Tuning a minibinder against a Megasphaera aminotransferase

The surface covered on this Megasphaera aminotransferase spans two helical segments and an extended loop near the end of the chain. It mixes aromatic and aliphatic side chains with charged groups and exposed backbone. The binder, an 86-residue miniprotein, lays a long helix across the helical segments and pairs its last strand with the loop.

Target sequence: MLKILASDKNINFTSRANPYASMADRPGYVIALSSIRRNETSPLVRHKTFNYGDSILAKRQARAEGIDEPIFCNMQGQLTEGAVSNLFFIKNGRLYTPPVEAGLLPGIIRSYLCQCYDVIEKPLYPEDIRTFDECFLTNSLMGLMPVRRFGTVAFPVSSETQTAALFRRYEADKSLPFPLSIRRAGERPGRPCPSR

Starting binder sequence: HSERERRRERRRRNVIEAVRRIHSFFQIIEQWLEDNGLESMELSDFPVNVDFDEDSGDLEVEAFNEQGVYAHLDPGNTVTPTYHPN

In silico complex, binder last:
């Protein structure tokens, strides 16, 4: 029986404060290798703004092909990261991710996983993709995004995956409030103003 | 020695706090977009830059789009959203 949960009220109820709060609402990303390579011998590859041009071009090419996120290889043919994401795999309950030395910018969620779990940082190659059980991407906005297909390799996406379990733990860890101050813009035009 | 463990525990605490600050930042930006009639803009479409020092816990975040929204979380935990269309 099909259950219709996509009304505006239902959507607001399940994701009011954060539209990325539930992994179950996501069918998973389709990702693919980019023809653009990262130069791992440049010290600038770990600078946050250095790869911006490559990322823009790769995103445009990926979008034209129906790919949600392009993945870069370095000059040695090793997997590195996505245009706006870090790349993870799971095999036999163990987390794997390309090492920073492969030429990537370690994002905050990558750092969270590396500090909270035993993550194996090792060189990974395109031929390794098919040997993994699960694949996911990370960035600060989406948290963990499961991958349903990397090139020709399909991965499971469901509430039963280890990726889904990691996402639930990440959501629990981040859920405690942290108060921030807001600097507001100036008053809107046309608002009455008392005489000076 | 315990120095290595102490450093690891500090880094873990810092990164967990940082993800909470980022979460709060995005909640504030979503509310700000709604308050300004910009709710059609999806945060999923925003490039986000995060600058985080795991040893100090210092965090700086930028979120922006092509339509002129720019939001900043500074190391002092102040959020500054702006909208300059076109």
């Amino acid at each position: 029986m099909l259950k219709i949960l996509a009304s505006d009220k239902n959507i607001n109820f399940t994701s009011r404060a954060n539209p990325y709060a539930s992994m179950a609402d996501r069918p998973g990303y389709v990702i693919a290798l980019s023809s653009i390579r990262r130069n791992e011998t440049s010290p600038l590859v770990r600078h946050k703004t250095f790869n911006y041009g490559d990322s823009i071009l790769a995103k445009r090419q990926a979008r034209a092909e129906g790919i949600d996120e392009p993945i870069f290889c370095n000059m040695q043919g090793q997997l590195t990261e996505g245009a706006v994401s870090n790349l993870f795999f799971i095999k036999n309950g163990r987390l794997y991710t390309p090492p920073v030395e492969a030429g990537l910018l370690p994002g905050i969620i990558r750092s969270y996983l590396c500090q909270c779990y035993d993550v194996i940082e090792k060189p990974l190659y395109p031929e390794d993709i098919r040997t993994f059980d699960e694949c996911f991407l990370t960035n600060s906005l989406m948290g963990l995004m499961p991958v349903r297909r990397f090139g020709t390799v399909a991965f499971p996406v469901s509430s039963e995956t280890q990726t889904a379990a990691l996402f639930r733990r990440y959501e629990a860890d981040k859920s405690l409030p942290f108060p921030l101050s807001i600097r507001r813009a100036g008053e809107r035009p046309g608002r009455p103003c008392p005489s000076r | 020695h315990s120095e290595r463990e102490r450093r690891r525990e500090r880094r873990r605490r810092n990164v967990i706090e940082a993800v909470r600050r980022i979460h709060s930042f995005f909640q504030i930006i979503e509310q700000w977009l709604e308050d300004n009639g910009l709710e059609s803009m999806e945060l999923s479409d925003f490039p986000v830059n995060v600058d985080f020092d795991e040893d100090s816990g210092d965090l700086e975040v930028e979120a922006f789009n092509e339509q002129g929204v720019y939001a900043h979380l500074d190391p002092g935990n102040t959020v500054t959203p702006t909208y300059h269309p076109n």

All structures and binding effects here are predictions from modelled interfaces, not measurements. Each round mutates the best design so far, initially the starting binder, and is compared with it. Mutations always refer to the binder.

Round 1 tries Arg20→Trp + His23→Val, which is predicted to be severely damaging. In the binder helix, Arg20 hydrogen-bonds to the backbone of target Asp173 and lies against target Lys174 and Leu176, while His23 also touches Lys174. The variant cannot be placed reliably on the target. A rigid indole may be a poor substitute for a flexible arginine, but either mutation could be responsible.

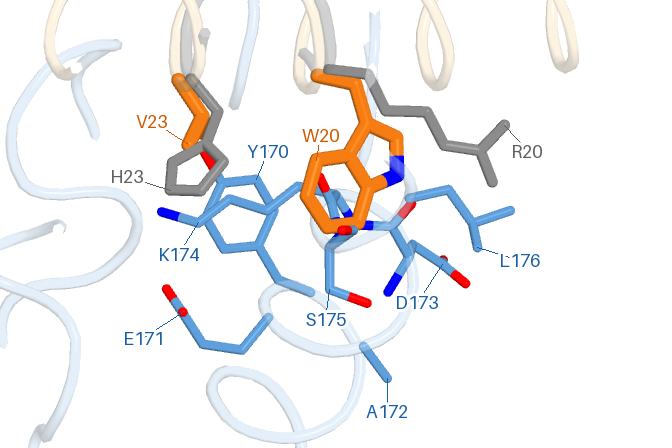
Arg20→Trp + His23→Val laid onto the earlier pose near target Asp173, Lys174 and Leu176, with old side chains gray, new ones orange and target residues blue. Here and below, any dashes link polar atoms that lie close in one sampled model; the text follows the consensus of the predictions, so the two can differ.

In round 2, Arg11→Phe is expected to hurt badly. This helix arginine only grazes target Gln115, yet with phenylalanine no dependable binding arrangement emerges. So faint a contact does not explain the result.

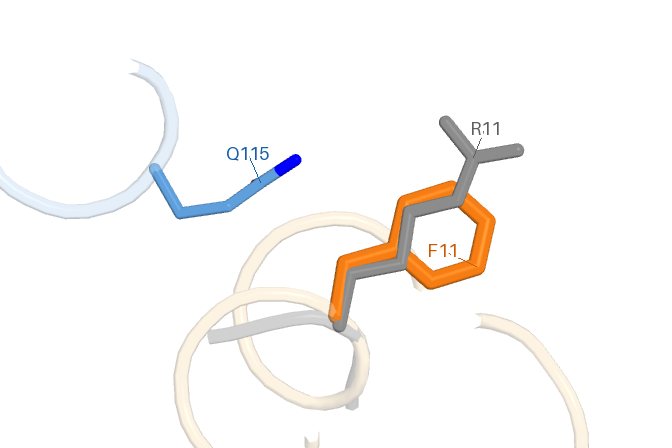
Arg11→Phe laid onto the earlier pose, beside target Gln115.

Round 3 makes Val19→Asp, and the change is predicted to be very harmful. From the binder helix, Val19 nestles among target Tyr112, Tyr170 and Lys174, whereas the aspartate variant has no trustworthy placement. Burying a carboxylate against aromatic rings probably costs more in lost hydration than the nearby lysine can repay.

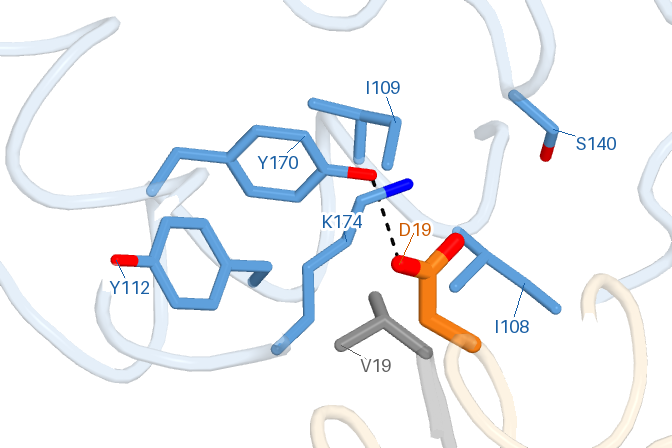
Val19→Asp with target Ile108, Tyr112, Tyr170 and Lys174.

His23→Phe, in round 4, is predicted to be harmless but brings no gain. The binder moves somewhat, and the phenyl ring rests on target Lys174 as the histidine did. That contact apparently does not need histidine's polar nitrogens.

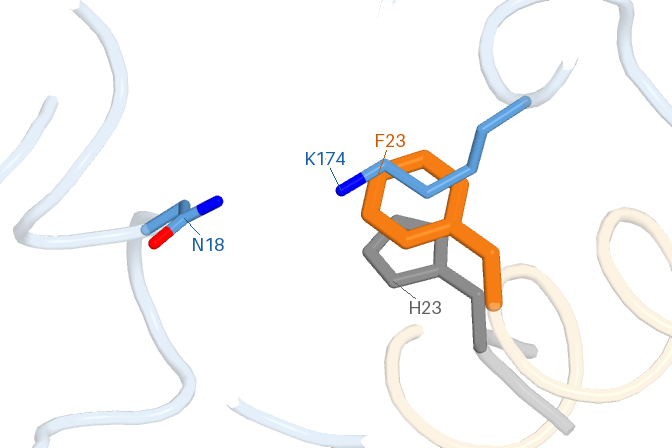
His23→Phe near target Asn18 and Lys174.

Round 5 combines His23→Glu + Ile28→Met, a pair predicted to be tolerated without benefit. Glu23 adds a salt bridge to target Lys174, and Met28, further along the helix, keeps isoleucine's contacts with target Leu180 and Ile182. Binder Val48 also reaches target Leu141 as the pose adjusts. An exposed salt bridge often gains little over leaving both charges in water, which may apply here.

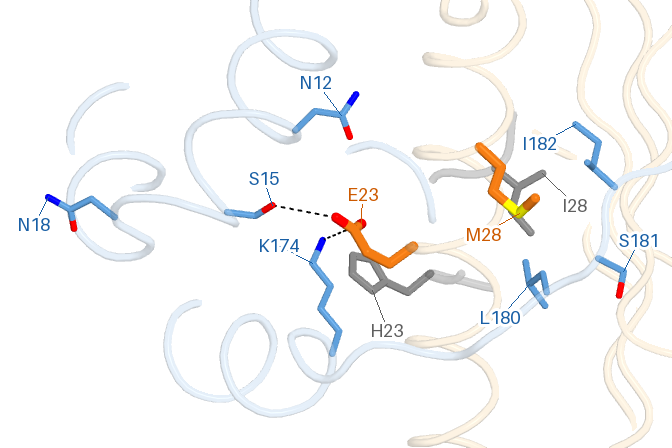
His23→Glu + Ile28→Met with target Lys174, Leu180 and Ile182.

For round 6 the mutations are Phe25→Ile + Thr80→Asp, predicted to be highly damaging. Helix residue 25 loses its light touch on target Leu180. On the last strand, Thr80 hydrogen-bonded to target Arg183, but aspartate only brushes target Lys3 and Leu5. The binder slides, making new contacts elsewhere while its Val15, Leu73 and Asn77 let go of target Ile108, Leu180 and Phe178, respectively. Aspartate is a poor strand former and the smaller residue at 25 may loosen the fold, but their effects cannot be separated.

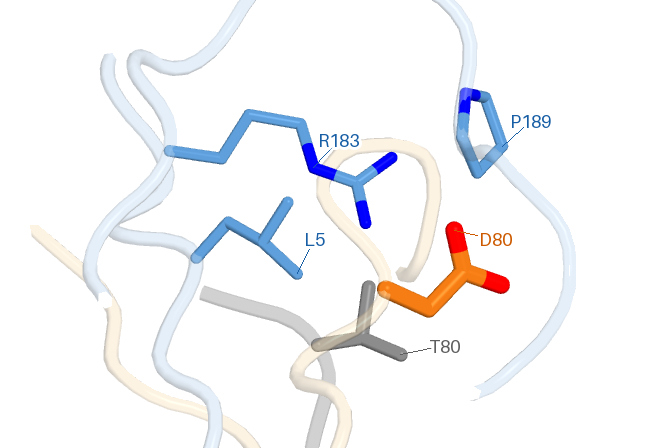
Thr80→Asp with target Leu5, Arg183 and Pro189.

Round 7 tests Arg12→Trp, which is expected to hurt. In the helix, Arg12 lies against target Cys116. Tryptophan leans on target Gln115 instead, and binder Ile16 also loses Cys116. The bulky ring seems to disturb the fit around that cysteine.

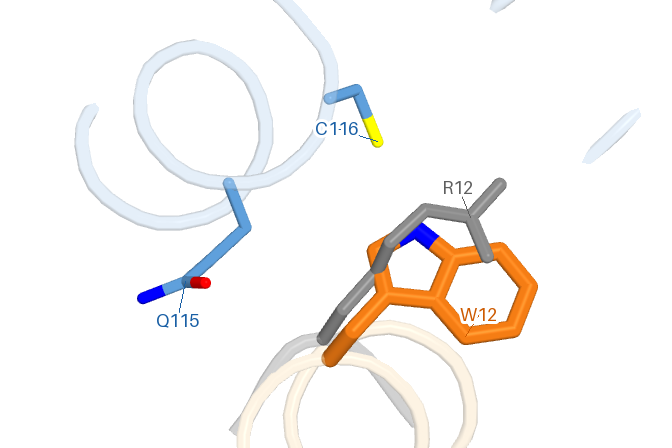
Arg12→Trp beside target Gln115 and Cys116.

Arg12→Gln + Leu73→Gly follows in round 8 and is predicted to be harmful. Gln12 keeps target Cys116 and adds contact with target Gln115, including a hydrogen bond to its backbone. On the third strand, glycine gives up Leu73's contact with target Leu180, and the binder adopts a different pose. Losing the leucine is a plausible cause, though neither mutation is tested alone.

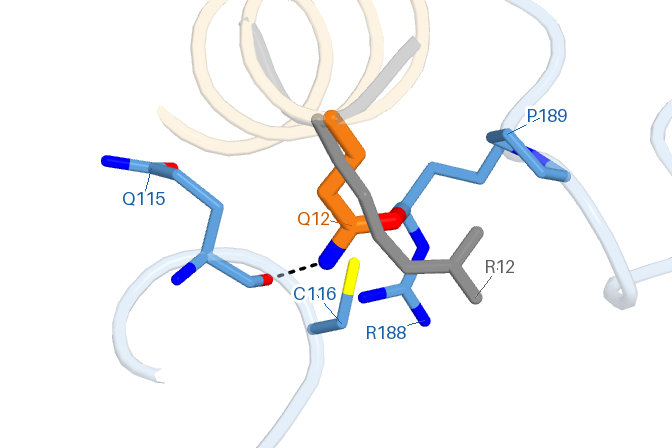
Arg12→Gln near target Gln115 and Cys116, with the old binder laid onto the new pose.

In round 9, Arg20→Asn is predicted to be damaging. In a shifted pose, asparagine still hydrogen-bonds to the backbone of target Asp173 and touches target Lys174, but it no longer reaches target Leu176. Arginine's length therefore seems to matter beyond the hydrogen bond it makes.

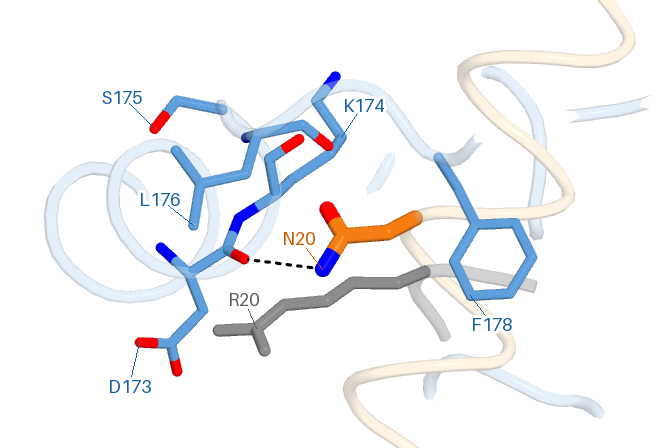
Arg20→Asn with target Asp173, Lys174 and Leu176.

Round 10 brings Val19→Ile, which is predicted to be advantageous. As the binder resettles, isoleucine keeps valine's contacts with target Tyr112, Tyr170 and Lys174 and adds target Asp173. The extra carbon probably fills the site more fully while preserving the branched, nonpolar character that aspartate lacked. This becomes the best design so far, and Ile19 is carried forward.

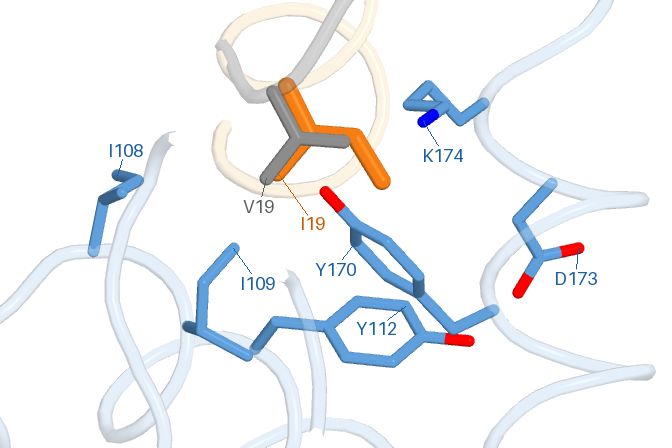
Val19→Ile among target Tyr112, Tyr170, Asp173 and Lys174.

With Glu30→Met in round 11, the mutation is predicted to be tolerated, leaving binding about unchanged. The helix glutamate touched target Ala17, while methionine only skims target Arg16, suggesting a peripheral position. A shift lets binder Arg8 hydrogen-bond to the backbone of target Cys114 and Gln115, without net benefit.

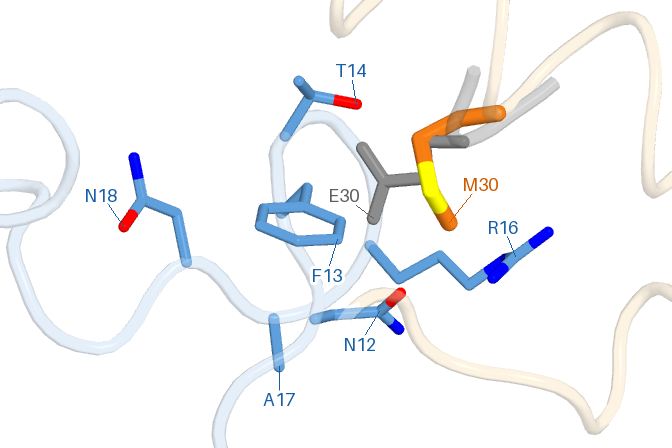
Glu30→Met near target Arg16 and Ala17.

Round 12 pairs Ser24→Tyr + Glu60→Trp, and together they are expected to hurt. Ser24, in the helix, hydrogen-bonds to the backbone of target Phe178 and touches target Leu180, whereas tyrosine makes no lasting contact. Position 60, on the second strand, stays off the target either way. Binder Ile28 loses target Leu180 and Ile182, and binder Ile19 loses target Asp173, although the binder's Arg8 bonds reappear. Tyrosine may be too large to sit between helix and loop, but Trp60 could contribute indirectly.

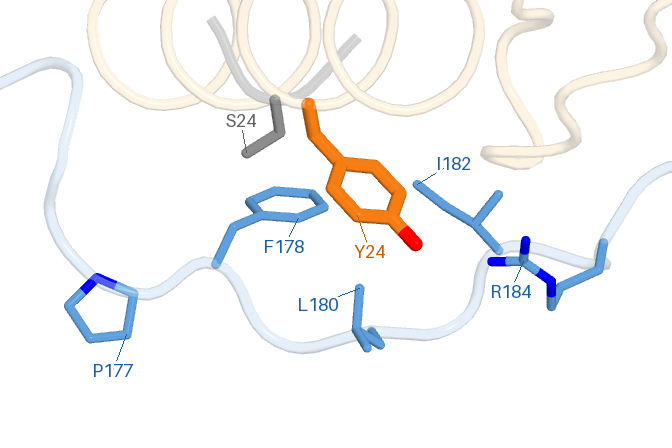
Ser24→Tyr near target Phe178, Leu180 and Ile182.

The round 13 variant, Val79→Gly + His84→Glu, is predicted to be harmful. On the last strand, Val79 touches target Leu180 and forms backbone hydrogen bonds with target Ser181 and Arg183. All of this disappears with glycine, whose flexibility probably weakens the strand pairing. Glu84 gains a salt bridge to target Lys3 where histidine had no regular partner, but neither this nor the returning Arg8 bonds from the binder compensates.

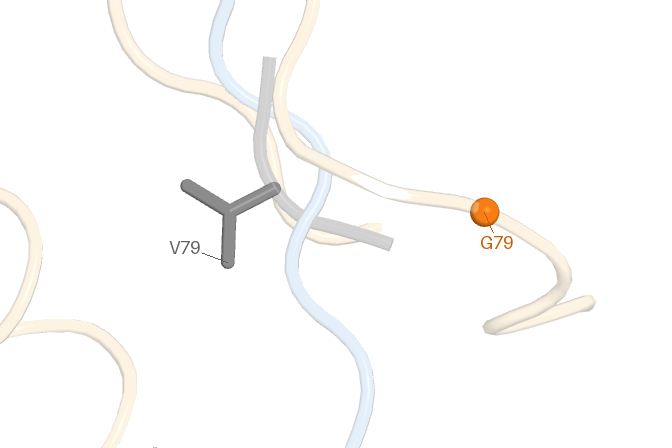
Val79→Gly with the old binder laid onto the new pose and no target residue near enough to draw.

Round 14 introduces Arg21→Glu + Ile22→Leu, predicted to be damaging. Both lie in the helix. Glu21 still touches target Phe178, though a negative charge generally suits an aromatic face less well than arginine does. Leu22 leaves target Ile108 for target Ser140. Other binder residues trade places around Ile108, and binder Asn77 loses Phe178. Either change could underlie the poorer fit.

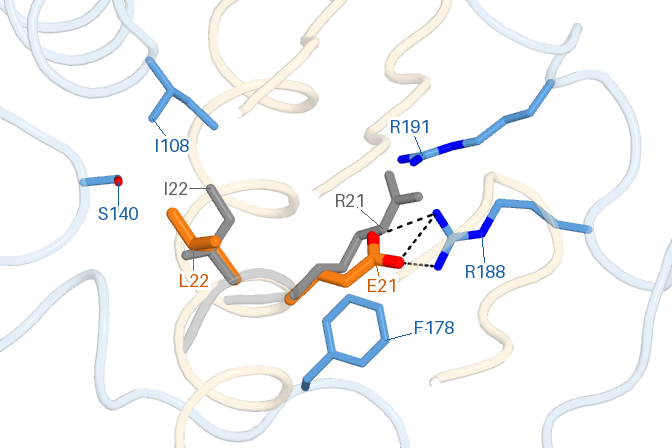
Arg21→Glu + Ile22→Leu near target Ile108, Ser140 and Phe178, with the old binder laid onto the new pose.

Ile28→Met returns on its own in round 15 and is predicted to be harmless, with no advantage. Despite some movement, methionine again holds target Leu180 and Ile182, and binder Arg8 bonds to the backbone of target Cys114. This patch seems to accept either nonpolar shape.

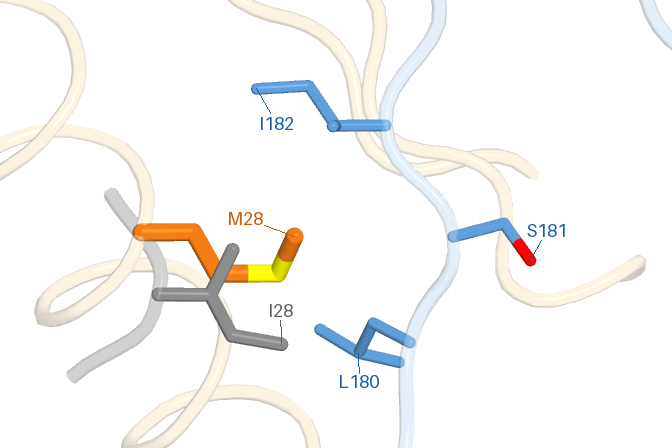
Ile28→Met beside target Leu180, Ser181 and Ile182.

In round 16, Ile19→Leu + Arg20→Phe is expected to hurt greatly. Leucine keeps target Tyr112 and Tyr170 but exchanges target Asp173 and Lys174 for target Ile108. Phenylalanine loses arginine's hydrogen bond to Asp173 and only just reaches target Lys174 and Leu176. The binder's new contacts elsewhere, including a salt bridge from its Asp45 to target Arg63, do not make up for this. The result fits the earlier replacements of Arg20, so leucine's own effect remains unknown.

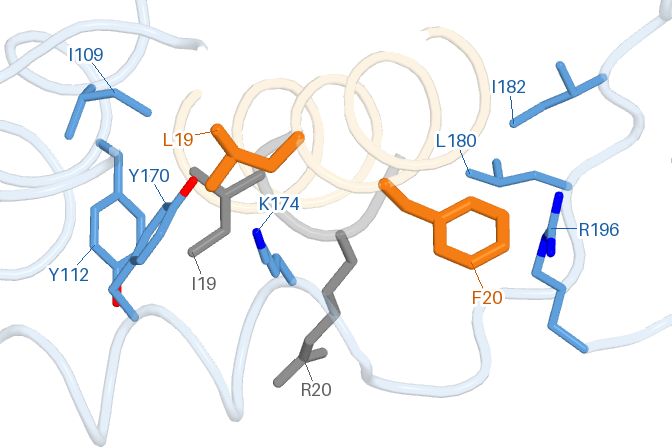
Ile19→Leu + Arg20→Phe with target Tyr112, Tyr170 and Lys174.

Round 17 makes Glu39→Gly + His84→Thr, which is predicted to be tolerated with no real change. The binder's loop residue 39 gives up a marginal contact with target Arg16, and strand residue 84 has no persistent partner before or after. Both appear to lie outside the working interface.

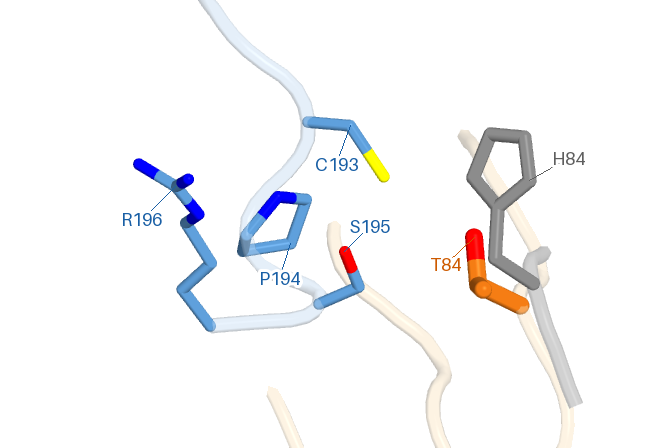
His84→Thr near target Cys193, Pro194, Ser195 and Arg196.

His23→Asn + Pro81→Ile, in round 18, is predicted to be helpful. Asn23 maintains the contact with target Lys174. On the last strand, Pro81 by now only grazes target Ile182 and Arg183, and isoleucine lightly touches target Ile4 instead. The binder repositions so that its Val48 meets target Leu141, its Val50 meets target Ile108 as its Val15 leaves, and its Arg8 bonds to the backbone of target Gln115. Isoleucine suits a strand better than proline does, but neither mutation is isolated, and similar contacts arise in variants that do not improve. Both mutations are kept.

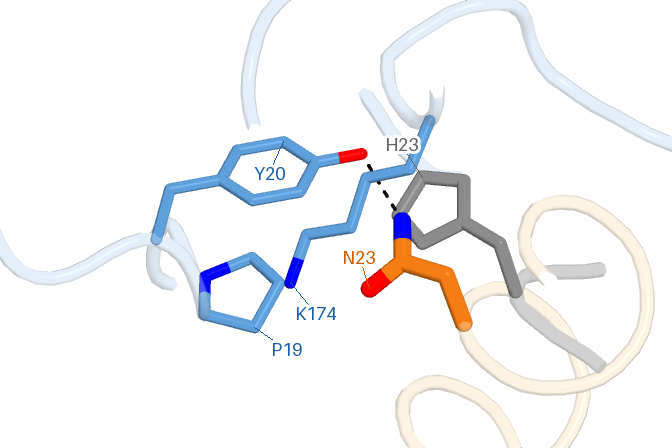
His23→Asn near target Pro19, Tyr20 and Lys174.

The best design overall carries Val19→Ile + His23→Asn + Pro81→Ile. It is predicted to bind better than the starting design, and its interface is modelled with confidence.

Final binder sequence: HSERERRRERRRRNVIEAIRRINSFFQIIEQWLEDNGLESMELSDFPVNVDFDEDSGDLEVEAFNEQGVYAHLDPGNTVTITYHPN

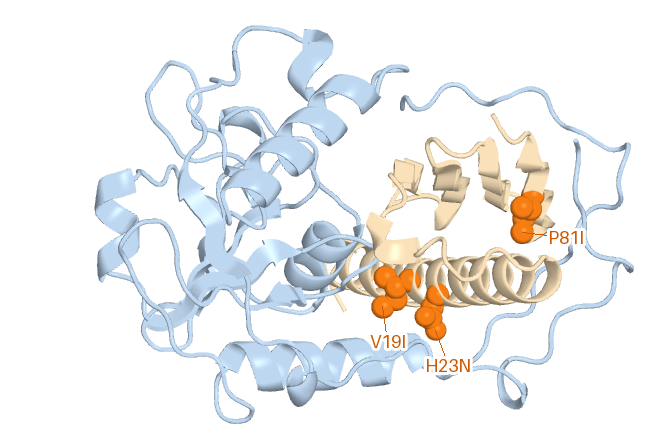
The final complex, with the target pale blue, the binder pale orange and the side chains that differ from the start shown as orange spheres.

For this target, the predictions favor a nonpolar side chain at binder position 19, ideally isoleucine among those tried, against target Tyr112 and Tyr170. Beside it they favor Arg20, long enough to bond to the backbone of target Asp173 and reach target Leu176. They also favor keeping binder Arg11 and Arg12 near target Gln115 and Cys116. Binder position 23 is more permissive, accepting aromatic, acidic or amide side chains against target Lys174.

Along the target loop, they favor a small hydrogen-bonding residue at binder position 24, isoleucine or methionine at 28, and Leu73 and Val79 against target Leu180, with the last strand paired to target Ser181 and Arg183. Binder Arg21 on target Phe178 and Ile22 on target Ile108 also look worth keeping. Much of this evidence comes from paired mutations and is less certain.

The predictions argue against aspartate at binder position 19, aromatic rings at 11, 12, 20 and probably 24, and glycine or aspartate where the strands meet the target loop. New salt bridges at the rim are no reliable gain, and they do not make up for losing the central packing and backbone hydrogen bonds.